Scientist: Which surface of the target does the binder cover? The target is a bacterial PD-(D/E)XK endonuclease-like domain-containing protein: MPRQERERRYIAEYMLEAFPEGGYQLNVELGPIPQEYVQRLGLERAAAMFRPTRPRVDAVKWSPGHYYIIEAKIRDIKAGIGDLTYYRGMLDSTPDLPYYEKQPIIARLVVPWMIDWIRSAADGAGVEVVVSHQDWIDEYVRERQHYFTAEYRNARAEKMRLRNILGVD

The starting design is a 66-residue minibinder: MSDYTILGVYKKDNKAVIWAEKDGKPFVKVSNSPDVSSFEPSDDKSDDKEKVKKKFKKAIEELEKQ

The predicted pose of the binder on its target:
């Protein structure tokens, strides 16, 4: 499963479990759109024009009491904390943010397991951490524990090829 | 699930509005079941992304009036 599909699956599964009622959107663009273009072209066309340059948050959830911005991270958890801090500052300047009415903001980081430094770093950044476990993530991590290097991937592929040739597991 | 990319969901009572994409083609479906994981593609496909986004918002508004 490609990395982008895994991350999209994880946030989608979390949102479905966490929010049994109300609305949310995934892969939501944030940040300003130049006002000249909004006035000339209208918000929709201007947003489409600037889509490639705008950052995206994994999900937003609206409610009368709170507006949630949510990042789900399997591997790059530190980036998730930093991204949420950055995104929180952009909400008031996002003209096309769905159903944002200046509600109090909850910035939430979703992780498959808790590690002590995650909680400390997130608390310092005003980011709420939620653990959401999925069995397929555990299997993915076990299978890919040395996933990071091309040399490891090539060695693993060669090992599997040799096992097929020799009939050895 | 790997066949669909969910872009938005709205649930009220026993109904759901789902904005999703299959094979690069966006659509909106309104269901009488809150179970999003079992949704099948609708034949009611839109021509473009912006039209489907408007359908999503409109479907939410209609459901909220109920």
């Amino acid at each position: 499963m490609p990395r982008q599909e895994r991350e999209r699956r994880y946030i989608a599964e979390y949102m479905l479990e966490a929010f049994p009622e109300g609305g949310y959107q995934l892969n939501v663009e944030l940040g300003p759109i130049p006002q000249e273009y909004v006035q000339r072209l209208g918000l929709e066309r201007a947003a489409a024009m600037f889509r490639p340059t705008r950052p995206r948050v994994d999900a937003v959830k609206w409610s009368p009491g709170h507006y949630y911005i949510i990042e789900a991270k399997i591997r790059d958890i530190k980036a998730g904390i930093g991204d949420l801090t950055y995104y929180r500052g952009m909400l008031d300047s996002t003209p096309d943010l769905p159903y944002y009415e200046k509600q109090p903001i909850i910035a939430r980081l979703v992780v498959p397991w808790m590690i002590d430094w995650i909680r400390s770093a997130a608390d310092g950044a005003g980011v709420e951490v939620v653990v959401s476990h999925q069995d397929w993530i555990d299997e993915y991590v076990r299978e890919r524990q040395h996933y990071f290097t091309a040399e490891y991937r090539n060695a693993r592929a060669e090992k599997m090829r040799l096992r097929n040739i020799l009939g050895v597991d | 699930m790997s066949d669909y990319t969910i872009l938005g969901v709205y649930k009220k009572d026993n109904k759901a509005v789902i904005w999703a994409e299959k094979d690069g083609k966006p659509f909106v479906k309104v269901s009488n079941s809150p179970d999003v994981s079992s949704f099948e593609p609708s034949d009611d496909k839109s021509d473009d992304k912006e039209k489907v986004k408007k359908k999503f918002k409109k479907a939410i508004e209609e459901l909220e009036k109920q």

Colleague: It covers an exposed strand edge and the neighboring loops and helices. In the binder's first strand, L7, V9 and K11 form backbone hydrogen bonds with target L26, Y24 and G22. In its helix, E50 and K54 form salt bridges with target R51 and E44. All structures and binding effects here are computed, not measured.

Scientist: What do the binder substitutions L7M and K57G do?

Colleague: Predicted affinity is about the same, so the starting design remains our reference, the best so far. M7 keeps the bond to target L26, which uses only backbone atoms. Helix position 57 just grazes target Y99 as either lysine or glycine, so there is probably little to lose.

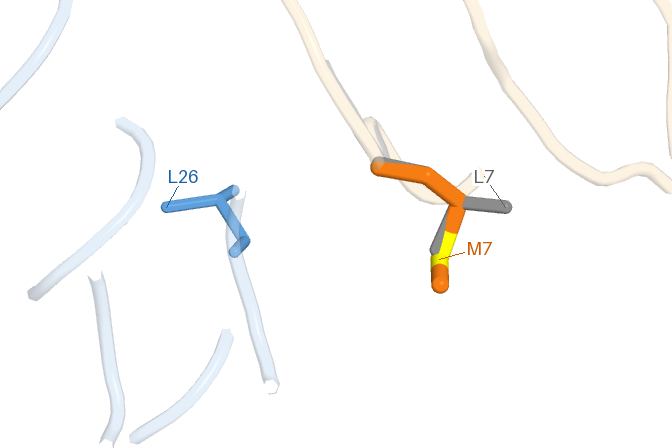
L7M beside target L26, with the old side chain gray, the new one orange and target residues blue. Dashes in these pictures mark polar contacts in a single prediction; the text counts only contacts that most of the models share.

Scientist: And G8I with F56Q?

Colleague: Predicted affinity falls sharply, and the binder cannot be placed reliably. In the reference, binder G8 lies close to target Y24 and Q25, and F56 rests against that glutamine. Isoleucine may crowd the paired strands, or the missing ring may matter.

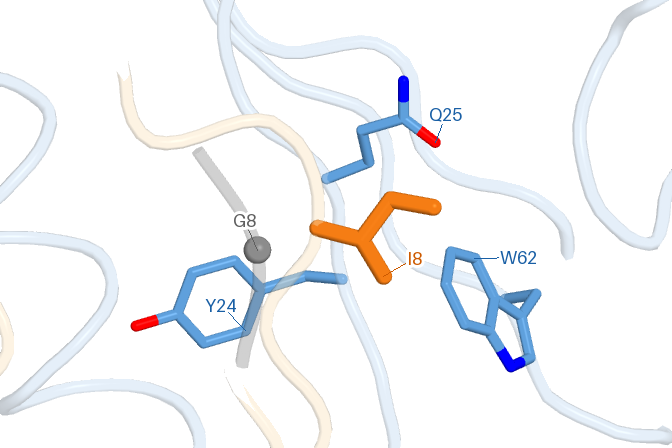
G8I with target Y24, Q25 and W62.

Scientist: What about Y4I, K49Y and I60V?

Colleague: This variant is expected to be a stronger binder and becomes the reference. Helix residue K49 puts a positive charge near target R51, whereas tyrosine lies against the arginine, plausibly replacing repulsion with packing. Strand position 4 has no lasting contact either way, and V60 still brushes target Y99 but no longer W62. Binder E50 gains contact with target A48, while binder V36 leaves target L16.

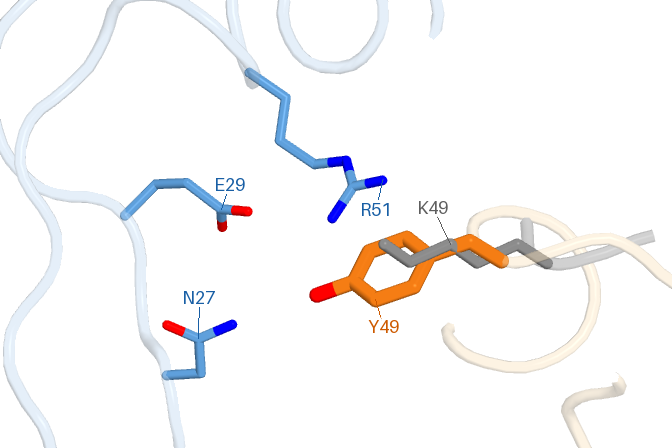
K49Y with target N27, E29 and R51.

Scientist: How do P34T and K57F fare?

Colleague: Predicted affinity rises, and both join the reference. Loop residue T34 reaches target L16, where proline has no stable contact. F57 settles against target W62, P98 and Y99, a patch of rings that probably suits phenylalanine better than lysine. Binder W19 also takes over from F56 against target Q25. Either substitution could supply the gain.

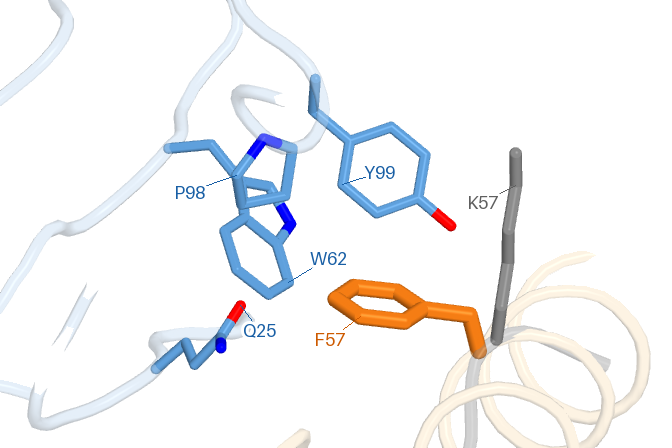
K57F with target Q25, W62, P98 and Y99.

Scientist: What happens with T5Q, L7F and K11T?

Colleague: Predicted affinity holds steady, so the reference stays. Along the first strand, Q5 meets target R8 more fully, F7 keeps the backbone bond to target L26, and T11 preserves the contacts with target P20 and G22. Binder F57 loses target W62, and binder D13 approaches the like-charged target E21, with no evident net cost.

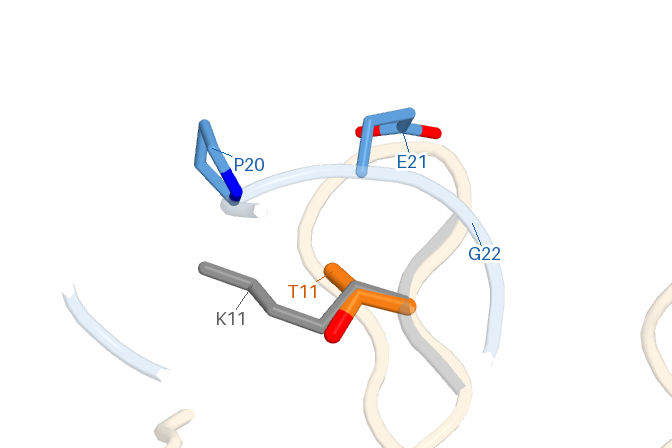
K11T with target P20, E21 and G22.

Scientist: And V9I, Y10W and F56M?

Colleague: They are expected to reduce affinity greatly. In the strand, I9 adds target L16, while W10 trades target G22 for W62 and Y99. In the helix, M56 has no lasting contact and F57 loses target W62. The tryptophan may compete with F57 for that patch, though its effect isn't isolated.

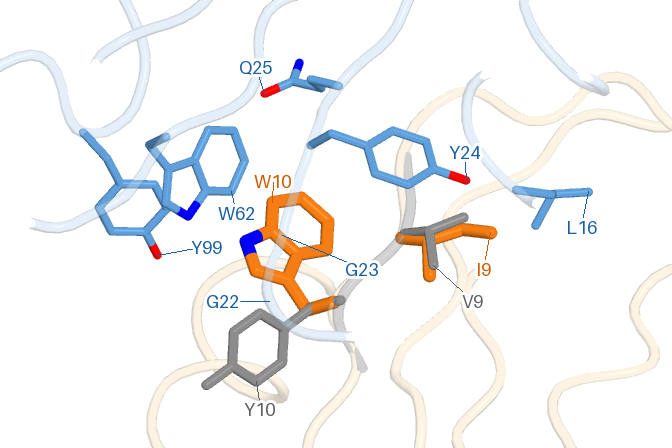
Y10W and V9I with target L16, G22, Y24, W62 and Y99.

Scientist: What do L7Y, V9F and V60W give?

Colleague: The variant is predicted to bind much more weakly. Y7 adds target N27, F9 adds target L16, and W60 extends beyond target Y99 to G23 and W62, while binder K11 loses target P20. These mostly added contacts don't explain the drop, although three larger rings might strain the fit.

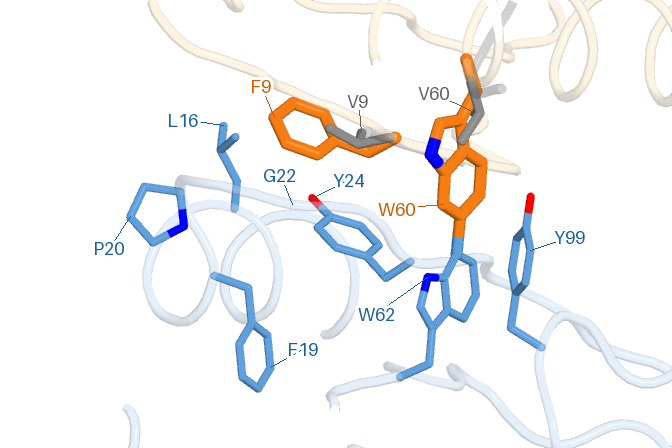
V9F and V60W with target L16, Y24, W62 and Y99.

Scientist: How about L7D, K11I and W19H?

Colleague: Predicted affinity falls steeply, with no dependable bound arrangement. In the reference, L7 and K11 pair with the target backbone, and W19, on the second strand, lies against target Q25. Aspartate generally suits strands poorly and could loosen the pairing, while histidine offers less packing surface.

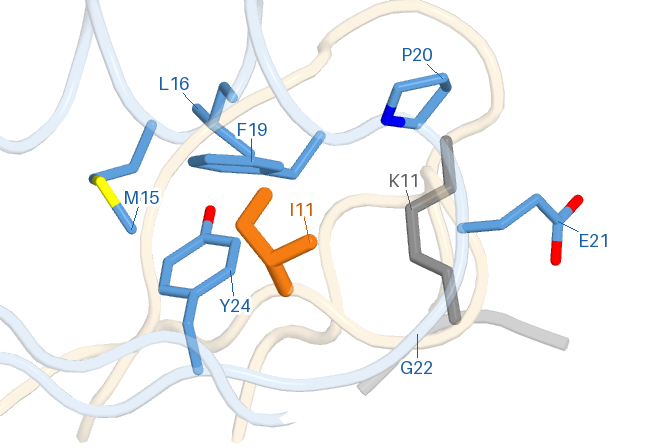
K11I, overlaid on the reference pose, with target P20, E21 and G22.

Scientist: What of D13R, E50F and V60F?

Colleague: This is expected to be a weaker binder. Loop residue R13 gains a backbone hydrogen bond to target E21, and F60 adds target W62. But F50 gives up the salt bridge to target R51 and the packing against A48, merely skimming E44 and R45. Losing that charge pair may outweigh the gains.

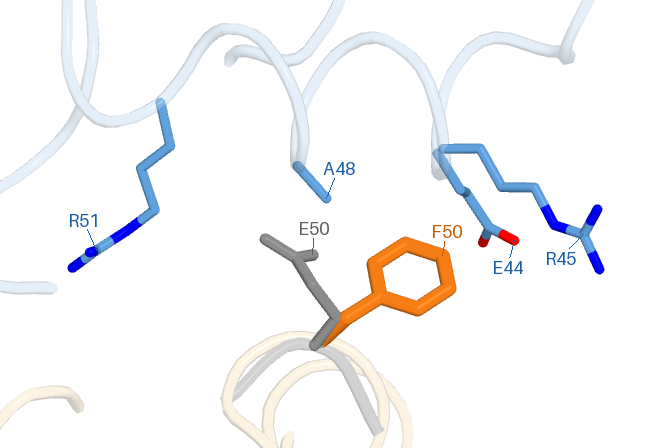
E50F with target E44, R45, A48 and R51.

Scientist: And W19I with Y49W?

Colleague: Predicted affinity falls a long way. W49 still rests against target R51, but I19 loses target Q25, and binder F57 loses target W62. Isoleucine may be too short to stand in for tryptophan, though a cost from the larger ring at 49 remains possible.

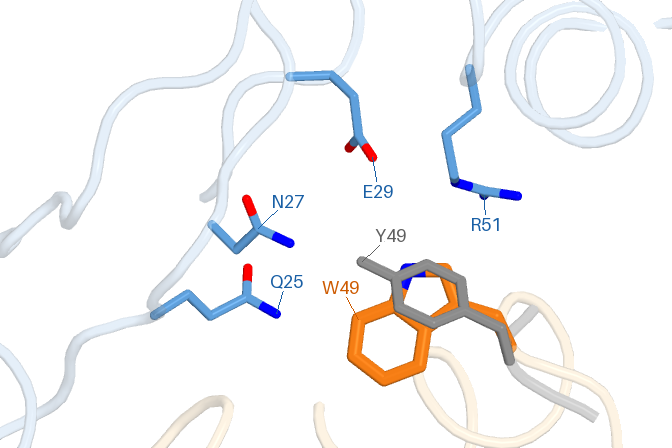
Y49W with target Q25, N27, E29 and R51.

Scientist: What follows from L7I and E61N?

Colleague: The pair is expected to reduce affinity. I7 keeps its backbone bond to target L26, and helix residue N61 turns a glancing contact with target Y99 into a hydrogen bond. However, binder T34 and F57 lose target L16 and W62, respectively, suggesting a shift that the new bond doesn't repay.

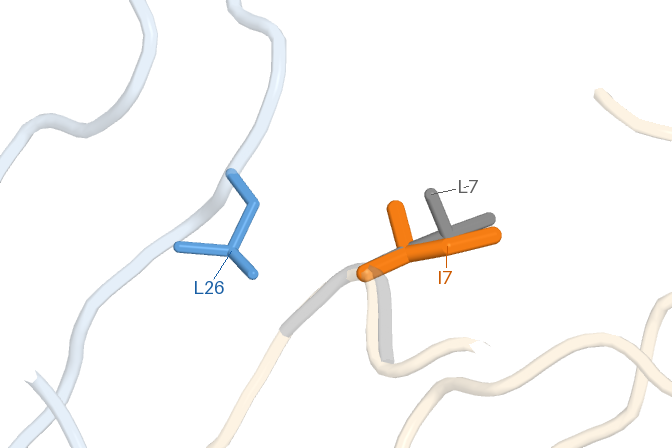
L7I with target L26.

Scientist: How do V9I, Y49F and F56Y compare?

Colleague: That variant is predicted to bind more weakly. I9 adds target L16, F49 stays against target R51, and Y56 hydrogen-bonds to the backbone of target Y24, a residue that F56 only brushes. The contacts offer no clear explanation.

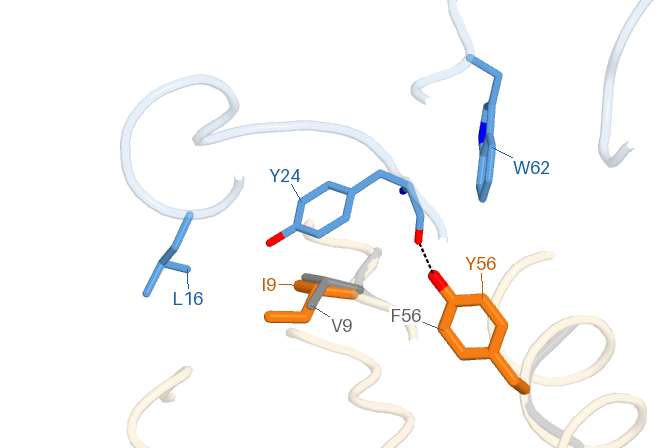
V9I and F56Y with target L16, Y24 and W62.

Scientist: What about Y10T and D13N?

Colleague: Expect a much weaker binder, with no trustworthy placement. In the reference, Y10 covers target G22 and G23, while D13 hardly reaches target E21. Glycines leave the backbone exposed for a flat ring to lie on, and threonine probably cannot cover it as well.

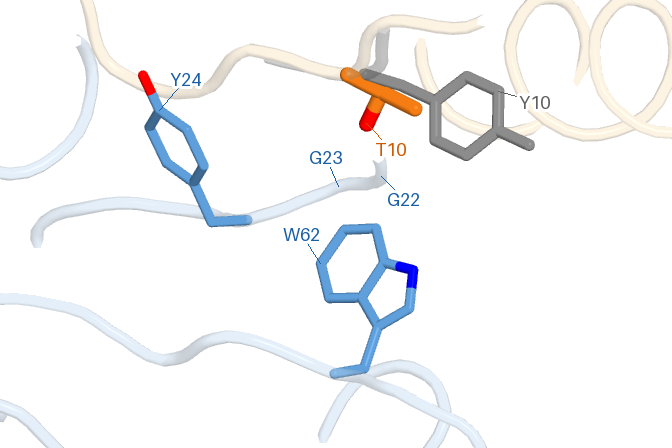
Y10T, overlaid on the reference pose, with target G22, G23, Y24 and W62.

Scientist: And W19F with Y49K?

Colleague: Predicted affinity falls. The smaller F19 only grazes target Q25, and K49 loses the packing against target R51. Binder F57 moves from target W62 to Q25, and binder I6 and E50 gain contacts, apparently without making up for the losses.

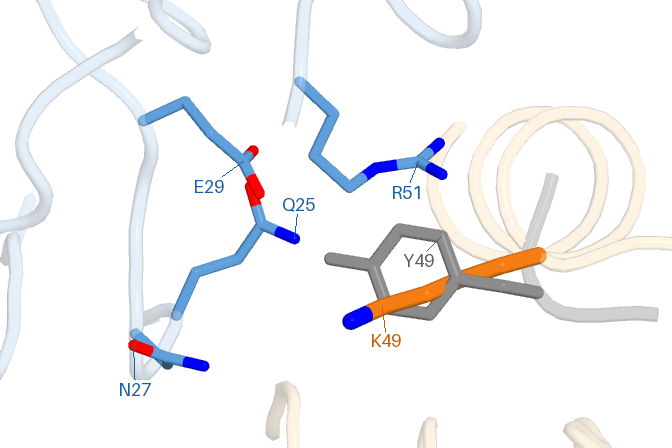
Y49K with target Q25, N27, E29 and R51.

Scientist: What do V9K, Y49K and K54E do?

Colleague: They are expected to reduce affinity. K9 keeps its contacts with target Y24 and adds hydrogen bonds to the target backbone at F19 and P20. But K49 leaves target R51, and E54 replaces the salt bridge to target E44 with a meeting of negative charges. Those helix changes plausibly account for the decline.

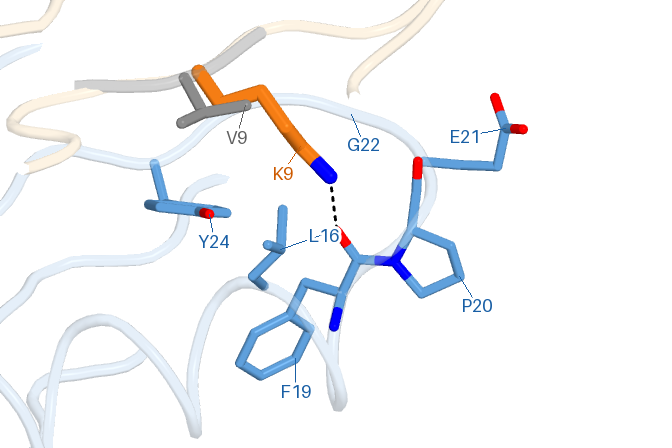
V9K with target F19, P20 and Y24.

Scientist: How about W19M, E50Q and F56N?

Colleague: Predicted affinity falls heavily, and the binder's position becomes uncertain. Neutral Q50 cannot form the salt bridge to target R51, M19 lacks the ring that meets target Q25, and N56 puts a small polar group where phenylalanine may support the fold. Any of these could contribute.

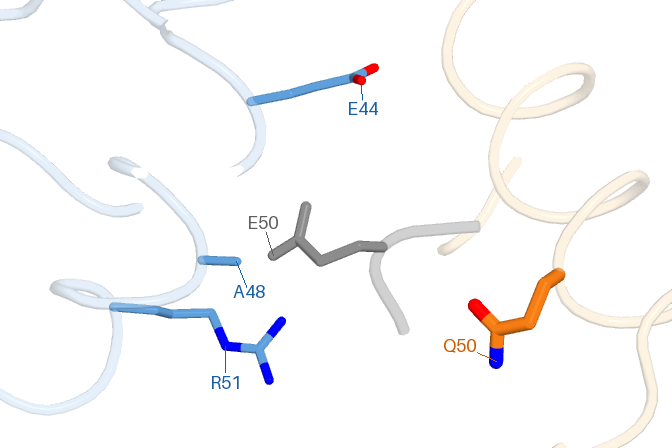
E50Q, overlaid on the reference pose, with target E44, A48 and R51.

Scientist: And I6Q, V9D and Y10F?

Colleague: The variant is predicted to bind far more weakly, with no reliable structure for the complex. In the reference, I6 lightly touches target L16 and L26, and V9 lies against target Y24. Polar replacements probably suit those neighbors poorly. F10 loses only the hydroxyl from the ring over target G22 and G23, but its share is unknown.

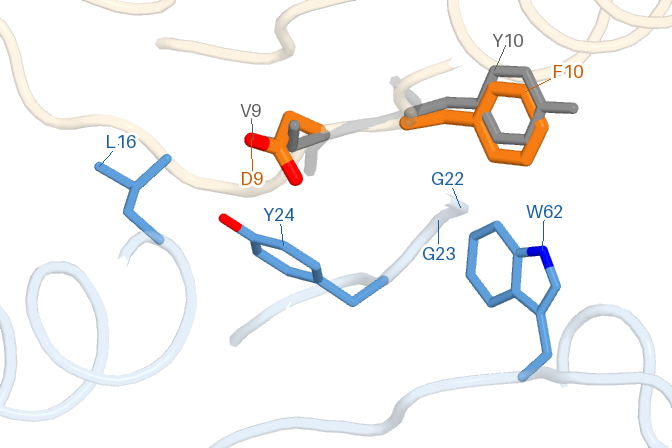
V9D and Y10F, overlaid on the reference pose, with target L16, G22, G23 and Y24.

Scientist: Which design comes out best overall?

Colleague: The one carrying Y4I, P34T, K49Y, K57F and I60V, which is predicted to bind much more tightly than the start: MSDITILGVYKKDNKAVIWAEKDGKPFVKVSNSTDVSSFEPSDDKSDDYEKVKKKFFKAVEELEKQ

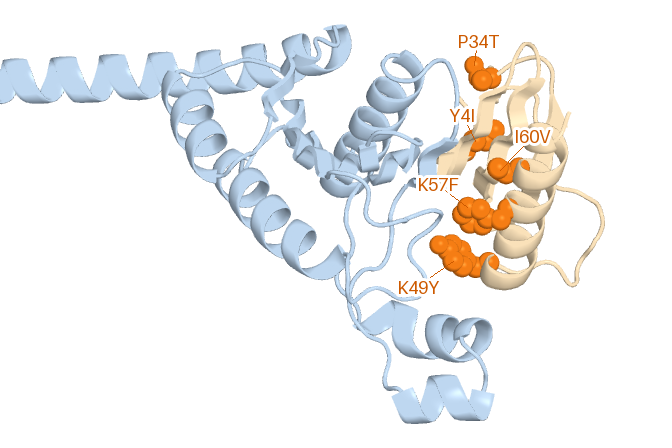
The final complex, with the target pale blue, the binder pale orange and side chains that differ from the start as orange spheres.

Scientist: So what does this target want from a binder?

Colleague: The predictions favor a strand whose positions 7, 9 and 11 pair with target L26, Y24 and G22, with compact valine at 9 and tyrosine at 10 over the target's glycines. Methionine or phenylalanine at 7 and threonine at 11 appear tolerated. Nearby, the favored design has tryptophan at 19 against target Q25 and threonine at 34 against target L16.

On the binder's helix, the predictions favor tyrosine at 49 and glutamate at 50 around target R51, lysine at 54 opposite target E44, and phenylalanine at 57 on target W62, P98 and Y99, with a small valine at 60 alongside.

They argue against aspartate in the pairing strand, extra bulk at 8 or 9, aromatic rings at 60, replacing binder Y10, W19 or F56, and breaking the salt bridges. Because the substitutions come in groups, each preference is an inference, and added contacts alone do not ensure higher predicted affinity.